Student: The target is Helix-hairpin-helix DNA-binding motif class 1 domain-containing protein.

Target sequence: MGGPAPAANAPGGGAGPPGTTGPAAGAGPTTPVSLNTATPDQLDALPGVGPVLARHIVEYRTRNSGFRSVDELREVNGIGDRRFADLRALVRL

Starting minibinder: DLNIAFTFDPPDNQMTGVFRKGNLKVYMLLGIDKKTKRFAVEAVVEEGGVERHFDFPLPTSKKRLSEKEMIAIIRKYAEKVVAIAEQ

The two are predicted to dock like this:
Amino acid sequence: MGGPAPAANAPGGGAGPPGTTGPAAGAGPTTPVSLNTATPDQLDALPGVGPVLARHIVEYRTRNSGFRSVDELREVNGIGDRRFADLRALVRL
Amino acid sequence: DLNIAFTFDPPDNQMTGVFRKGNLKVYMLLGIDKKTKRFAVEAVVEEGGVERHFDFPLPTSKKRLSEKEMIAIIRKYAEKVVAIAEQ
């Protein structure tokens, strides 16, 4: 079992209090995953990512001293335009 | 022999394959390496919480592979990865 549950504390504390339907108790993505601080397990849990791409994301941010924008996901090996479109709303810096 | 679940992604010019063999869970990605501009197959093999990583650059300099070609390549390298992992 390598995939962690979505972490409530990994994002930048987006306490969205009004979301009475679907609060942070659900398994769904309540906050975007940080590209610059997420663990490989948190990245692996993103839809369509898996362990190969999770490793590529971590390698990219290490080599480039972090992501400067979400658009840089398209520079990661294995992430092209389609996969980027699927992920862009689920991630942040 | 191996029951691989393929996902073909023609816009991104890649294919993934996922399968299990015994205690191994194998995740395969065939796509273009952005640095070399050549196709490569990468694999992660998980067994008992331990991951092993493999990278096989392909000899072809083709810019595109058909779905059938990608399936054949992933099957070939899946057999190789399993053989290595089960040694």

Tutor: All the structures and binding effects we discuss are computed predictions, not measurements.

Student: Is the effect of D12A/A43L on affinity enhancing, neutral or detrimental?

Tutor: Detrimental, by prediction. The binder's loop residue Asp12 rests against target Gly80 and Arg82 and hydrogen-bonds to the backbone of Asp81, Arg82 and Arg83. Alanine's side chain cannot make those bonds, and the variant has no reliable bound model. Binder Ala43 has no steady target contact, but leucine there might disturb the fold. The starting design remains the parent sequence.

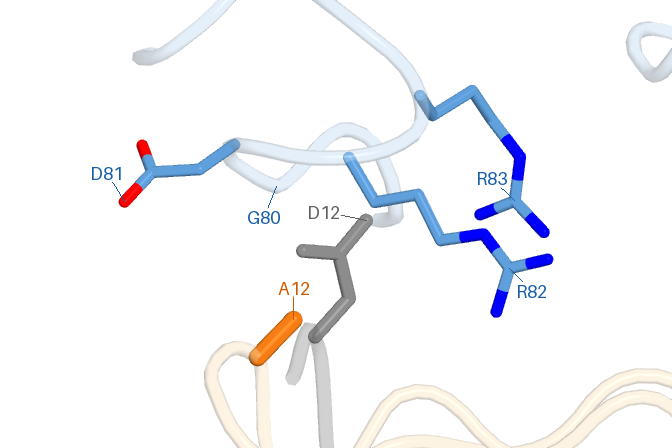
D12A beside target Gly80, Asp81, Arg82 and Arg83, with the old side chain gray, the new one orange and target residues blue. Dashes in these pictures mark polar contacts in a single prediction; the text follows the consensus of the predictions, so the two can differ.

Student: Does the binder bind better with Y27S/G31F?

Tutor: Yes, far better in the prediction, and this becomes the parent sequence. On the binder's third strand, Gly31 has no steady contact, whereas Phe31 lies against target His56 and Asn77, plausibly filling an empty space. Binder Ser27 touches target Pro51 as tyrosine does, while binder Gln14 loses its hydrogen bond to target Arg83. This round alone cannot separate the two replacements.

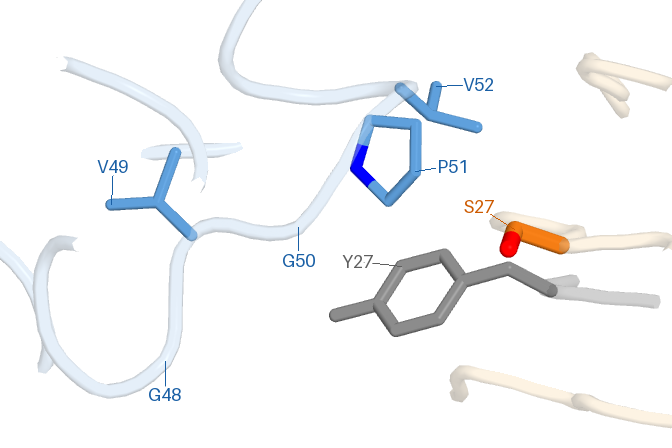
Y27S near target Gly50, Pro51 and Val52.

Student: How would you characterise D1P/D33N/H53A?

Tutor: Neutral: predicted binding is about the same, so the parent sequence stays. Binder position 1 has no steady contact either way. Asn33 gives up the binder's Asp33 hydrogen bond to target Asn77, and binder Ala53 still touches target Arg55 without histidine's hydrogen bond. Binder Asp12 also loses its bond to the target's Arg83 backbone. These bonds appear dispensable here.

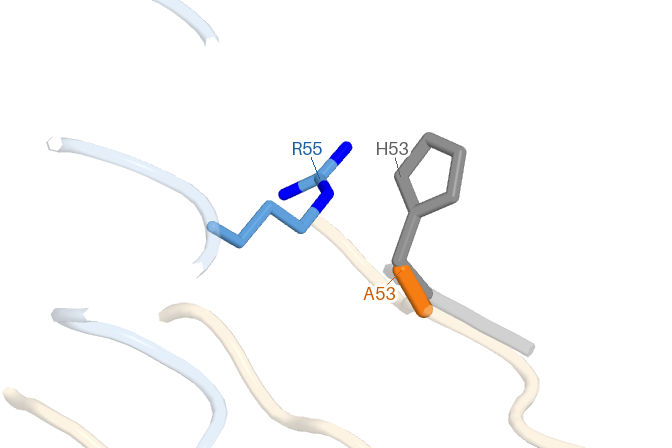
H53A beside target Arg55.

Student: Does D9W/S27I/E42W give a stronger binder, a weaker binder or no change?

Tutor: A much weaker binder is predicted, with no dependable placement on the target. In the parent sequence, which we keep, Asp9 forms a salt bridge with target Arg83, Ser27 touches target Pro51, and Glu42 hydrogen-bonds to target His56. Three bulkier, hydrophobic side chains may both crowd the interface and remove polar pairings.

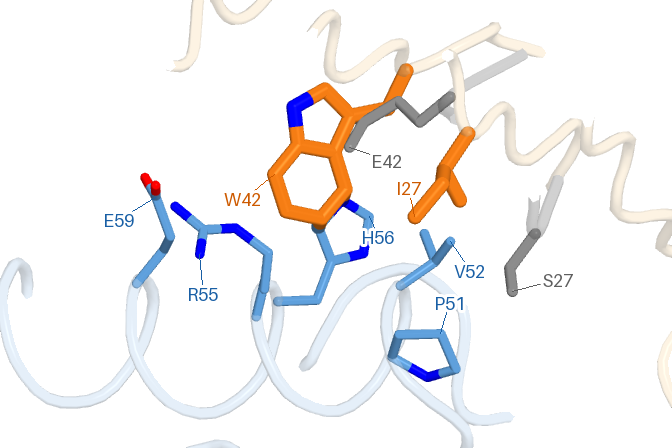
E42W and S27I with target Pro51, Val52, Arg55 and His56.

Student: What happens to binding with F31N/K34Q?

Tutor: It is predicted to get far weaker. The binder's loop residue Lys34 hydrogen-bonds to the backbone of target Arg74 and Ile79, lies along Glu75, Val76 and Asn77, and bonds to Asn77 through its own backbone. Glutamine lacks the positive tip that suits backbone oxygens, and binder Asn31 lacks the aromatic ring. Either loss could explain why no convincing complex emerges.

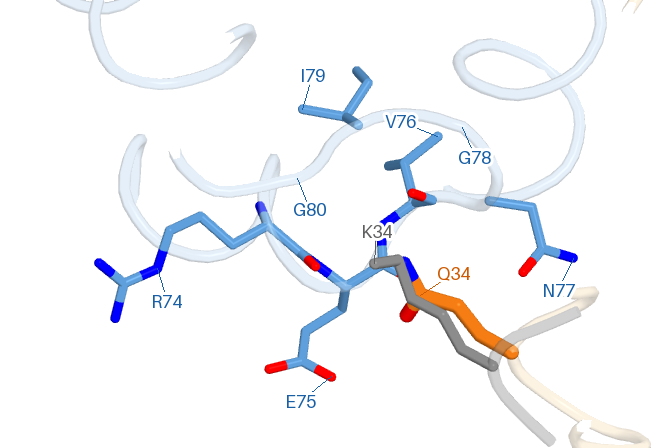
K34Q laid onto the earlier design's pose, beside target residues Arg74 to Gly80.

Student: How would you classify D12R/F31D?

Tutor: Strongly detrimental in the prediction, leaving the binding position uncertain. Binder Asp12 hydrogen-bonds to the backbone of target Arg82 and Arg83, near a helix start, where negative charge is generally welcome. Arginine reverses that charge. Meanwhile, binder Asp31 puts a small charged group where a ring covers target His56 and Asn77. Both could hurt.

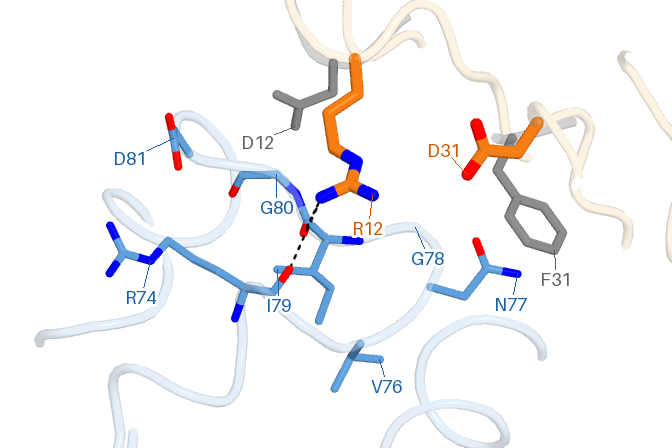
D12R and F31D with target Asn77, Gly78, Gly80 and Asp81.

Student: Is binding better with K34L/K35D/H53Q?

Tutor: No, it is predicted to be far worse. Binder Leu34 keeps its backbone bond and packing with target Asn77 but loses the bonds to Arg74 and Ile79. That seems the likeliest cause, since binder Gln53 preserves the contacts with target Arg55, and K35D removes a positive charge near target Arg63. A regained bond from binder Gln14 to target Arg83 does not compensate.

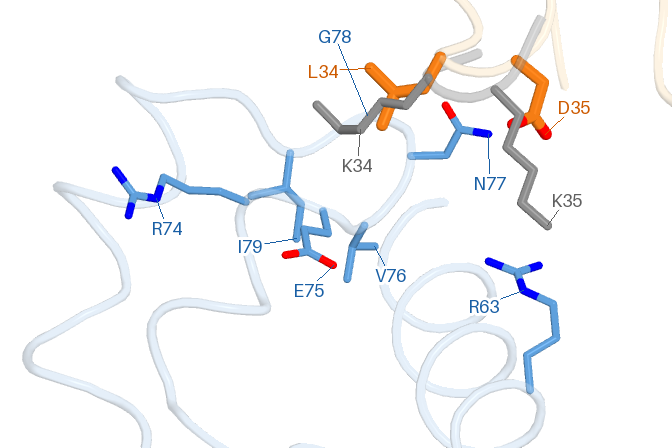
K34L and K35D with target Arg63, Arg74, Asn77 and Ile79.

Student: Characterise the effect of L29Q/D33Y/K34S.

Tutor: Unfavourable: predicted binding suffers greatly, and no trustworthy complex forms. Binder Leu29 sits against target Val52 and Leu53, a hydrophobic patch less suited to glutamine. Tyrosine replaces the binder's Asp33, which hydrogen-bonds to target Asn77, and serine is probably too short to copy binder Lys34. Their separate costs are unknown.

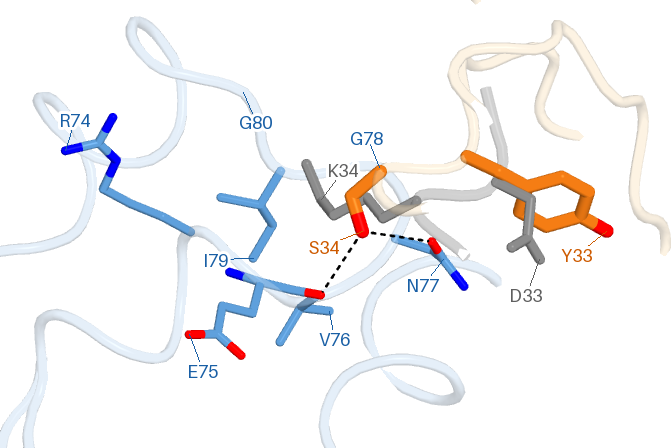
K34S and D33Y beside target residues Arg74 to Gly80.

Student: Where does M28V/F31T/K34R belong: stronger, weaker or unchanged?

Tutor: Far weaker by prediction, with no reliable bound arrangement. Binder Met28 only grazes target Val52, so suspicion falls on the other two. Threonine offers target His56 and Asn77 less surface than phenylalanine. Arginine keeps lysine's charge, but its broad tip may fit poorly against the target backbone at Arg74 and Ile79.

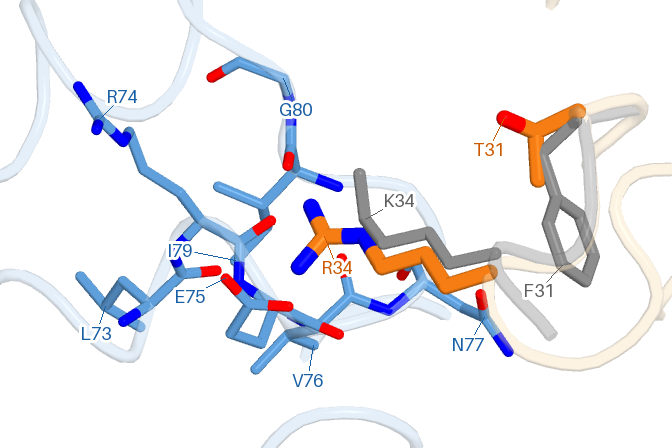
K34R and F31T laid onto the earlier design's pose, near target Arg74, Asn77 and Ile79.

Student: What happens if we go with P11E/D33N/D55S?

Tutor: Predicted binding improves, and this becomes the parent sequence. In the binder's loop, Glu11 leans on target Arg82 as proline does, perhaps adding charge attraction. Binder Asn33 loses the hydrogen bond to target Asn77, and binder position 55 has no steady contact either way. Target Gly78 now packs with binder Phe31 instead of Gln14. These contacts do not single out a cause.

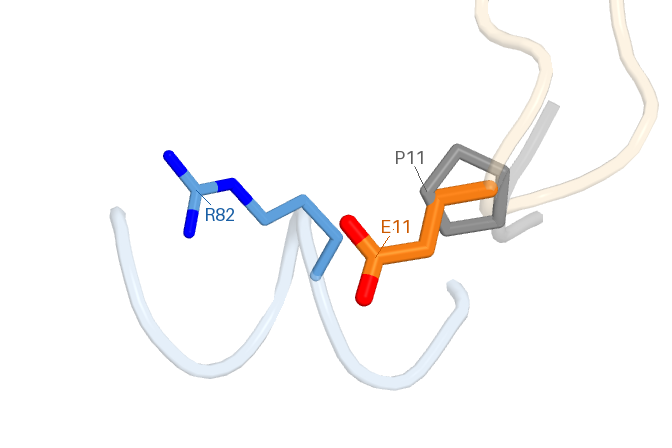
P11E beside target Arg82.

Student: Is F31G/N33D enhancing, neutral or detrimental?

Tutor: Highly detrimental to computed affinity. Binder Phe31 covers target His56, Asn77 and Gly78, and glycine keeps none of that contact. Binder position 33 only brushes target Asn77 with either residue, so the missing ring is the likelier cause. Binder Asp9 and Asp12 also lose their bonds to target Arg83.

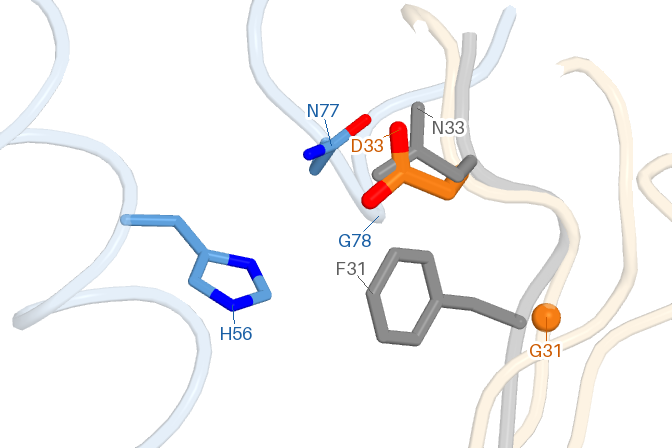
F31G and N33D with target His56, Asn77 and Gly78.

Student: Does E11D/I32F/E42I make it bind better?

Tutor: No, far worse in the prediction, which cannot place the binder with confidence. Binder Glu42 forms a salt bridge with target Arg55 and a hydrogen bond with His56, neither possible for isoleucine. The binder's shorter Asp11 might also miss target Arg82, and Phe32 adds bulk where isoleucine scarcely meets target Asn77. Any of these could contribute.

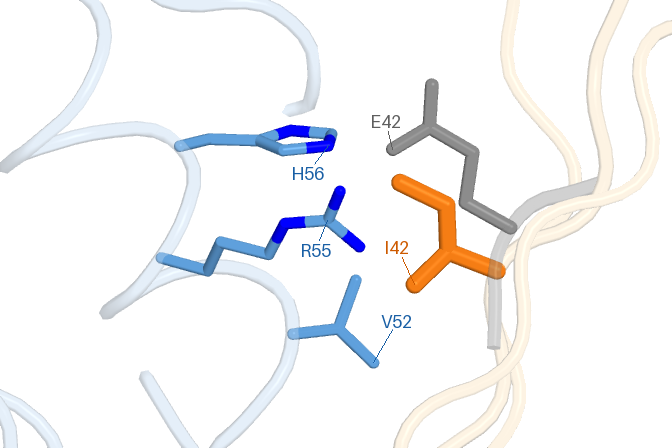
E42I near target Val52, Arg55 and His56.

Student: How would you describe the effect of S27Y/N33D/S55A?

Tutor: Neutral: modelled binding is essentially unaltered, and the parent sequence stays. Binder Tyr27 touches target Pro51 as serine does, binder Asp33 regains its bond to target Asn77, and binder Ala55 makes no steady contact. Some contacts with target Arg82 and Arg83 disappear without evident cost. Since Tyr27 and Asp33 are tolerated here, Phe31 probably explains both the gain with Y27S/G31F and the loss with F31G/N33D.

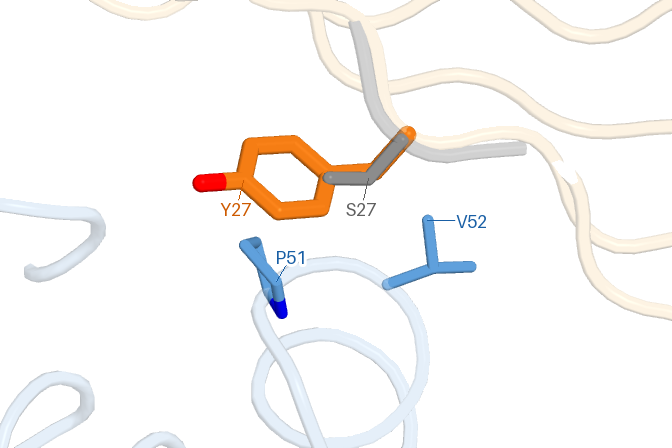
S27Y near target Pro51 and Val52, with the old binder laid onto the new pose.

Student: Sort Q14E/F31L/K34V: stronger, weaker or no change?

Tutor: Much weaker, by prediction, with no credible bound model. Binder Gln14 hydrogen-bonds to the target's Gly78 backbone, and glutamate cannot donate such a bond. At binder position 31, leucine is hydrophobic but lacks a flat ring, while valine at 34 has neither lysine's reach nor its charge. All three alter contacts with the same target loop.

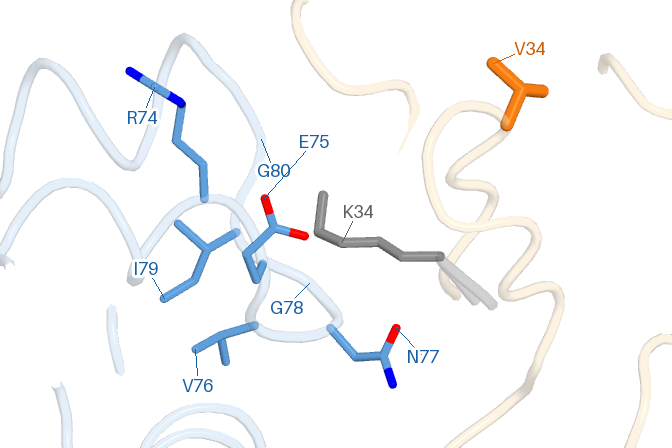
K34V laid onto the earlier design's pose, beside target residues Arg74 to Gly80.

Student: What does K34E/H53V do to binding?

Tutor: It gets far weaker in the prediction. Binder Glu34 retains only the backbone bond to target Asn77, and its negative charge probably suits the backbone oxygens of Arg74 and Ile79 poorly. Binder Val53 touches target Arg55 without a hydrogen bond, but that loss is tolerated in the H53A round, which points toward K34E.

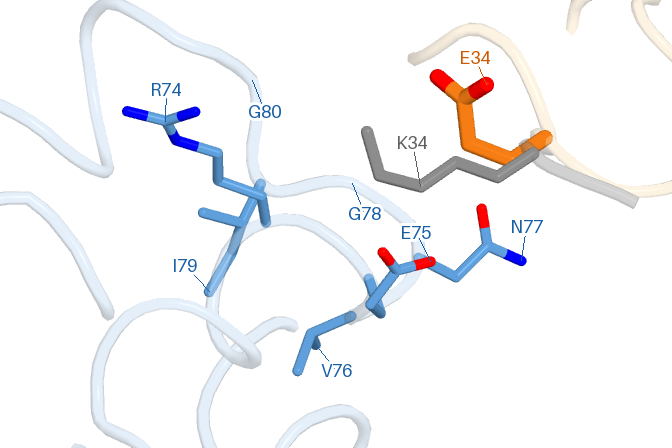
K34E with target Arg74, Asn77 and Ile79.

Student: Classify the effect of E11G/K34W/V44P.

Tutor: Severely detrimental to predicted affinity. Despite its size, binder Trp34 holds only target Asn77, losing lysine's other contacts. Binder Gly11 hardly reaches target Arg82. Binder Pro44 still meets target Pro51 and Val52, though proline may strain its strand. A new salt bridge from binder Asp12 to target Arg83 is not enough to compensate.

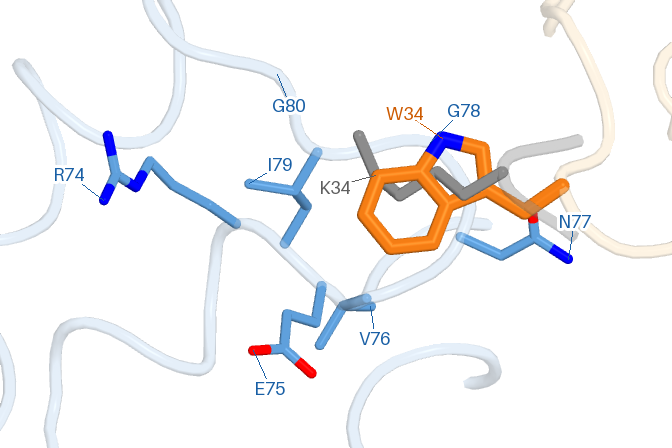
K34W beside target residues Arg74 to Gly80.

Student: Does the binder do better with I32R/E42N/E46R?

Tutor: Yes, predicted binding is better, and this becomes the parent sequence. On the binder's fourth strand, Glu46 has no steady contact, whereas Arg46 forms salt bridges with target Asp41 and Asp44. Binder Asn42 keeps the hydrogen bond to target His56 but loses the bridge to Arg55, and binder position 32 still only skims target Asn77. Some contacts with target Arg82 and Arg83 also go. The new charge pairs plausibly outweigh these losses, though E46R is not tested alone.

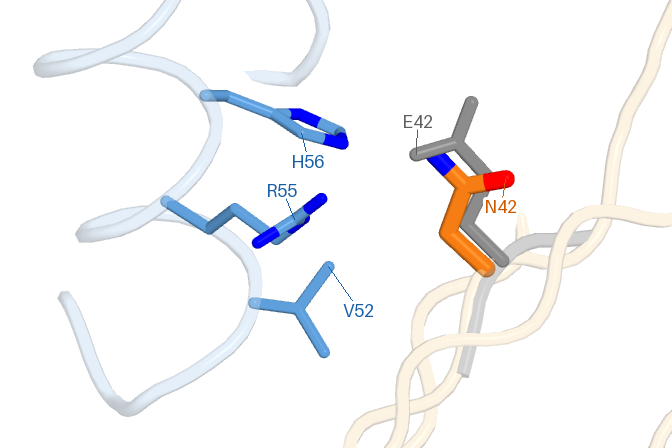
E42N near target Val52, Arg55 and His56.

Student: How would you characterise D9E/F31W/K34N?

Tutor: Unfavourable: expected binding suffers heavily, and the complex is too uncertain to read. Binder Asp9 has only glancing contact with target Arg82 and Arg83, so the other replacements look more important. Tryptophan may be too large against target His56 and Asn77, and asparagine too short to reproduce lysine's bonds to target Arg74 and Ile79.

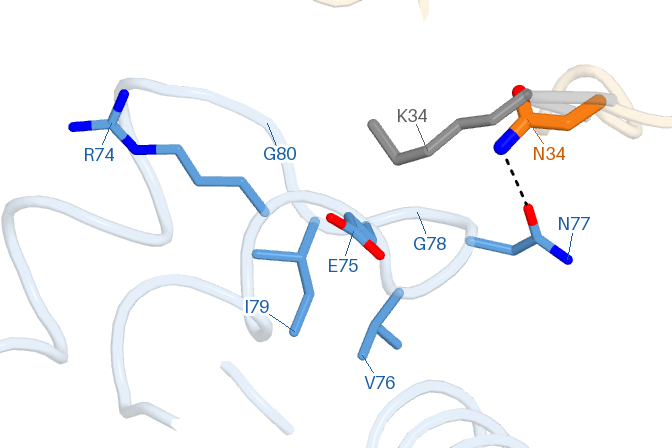
K34N with target Arg74, Asn77 and Ile79.

Student: Which design is best overall?

Tutor: The one carrying Y27S/G31F, P11E/D33N/D55S and I32R/E42N/E46R. It is predicted to bind far better than the start, with a confidently modelled interface.

Final sequence: DLNIAFTFDPEDNQMTGVFRKGNLKVSMLLFRNKKTKRFAVNAVVREGGVERHFSFPLPTSKKRLSEKEMIAIIRKYAEKVVAIAEQ

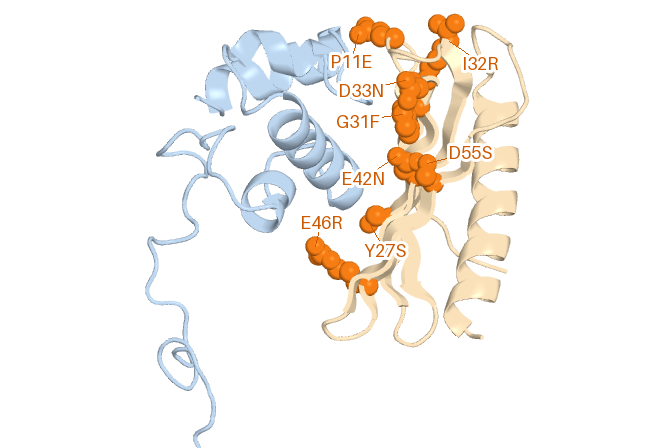
The whole final complex, with the target pale blue, the binder pale orange and side chains that differ from the start as orange spheres.

Student: What does this target want from a binder?

Tutor: The predictions favor lysine at binder position 34, bonding to the target backbone at Arg74 and Ile79, and phenylalanine at 31, against target His56 and Asn77. Every variant replacing either fares far worse, although each carries other replacements too.

Around them, the favored design sets hydrophobic Leu29 and Val44 against the target patch of Pro51, Val52 and Leu53. Its Asp12 and Gln14 meet target Gly80 and Gly78, respectively. A hydrogen-bonding residue at binder position 42 faces target His56, and arginine at 46 pairs with target Asp41 and Asp44. Binder positions 27, 33 and 53 appear more forgiving.

The predictions argue against removing the binder's Asp12, putting bulky hydrophobic residues at 42, or assuming that another positive or aromatic side chain can stand in for Lys34 or Phe31.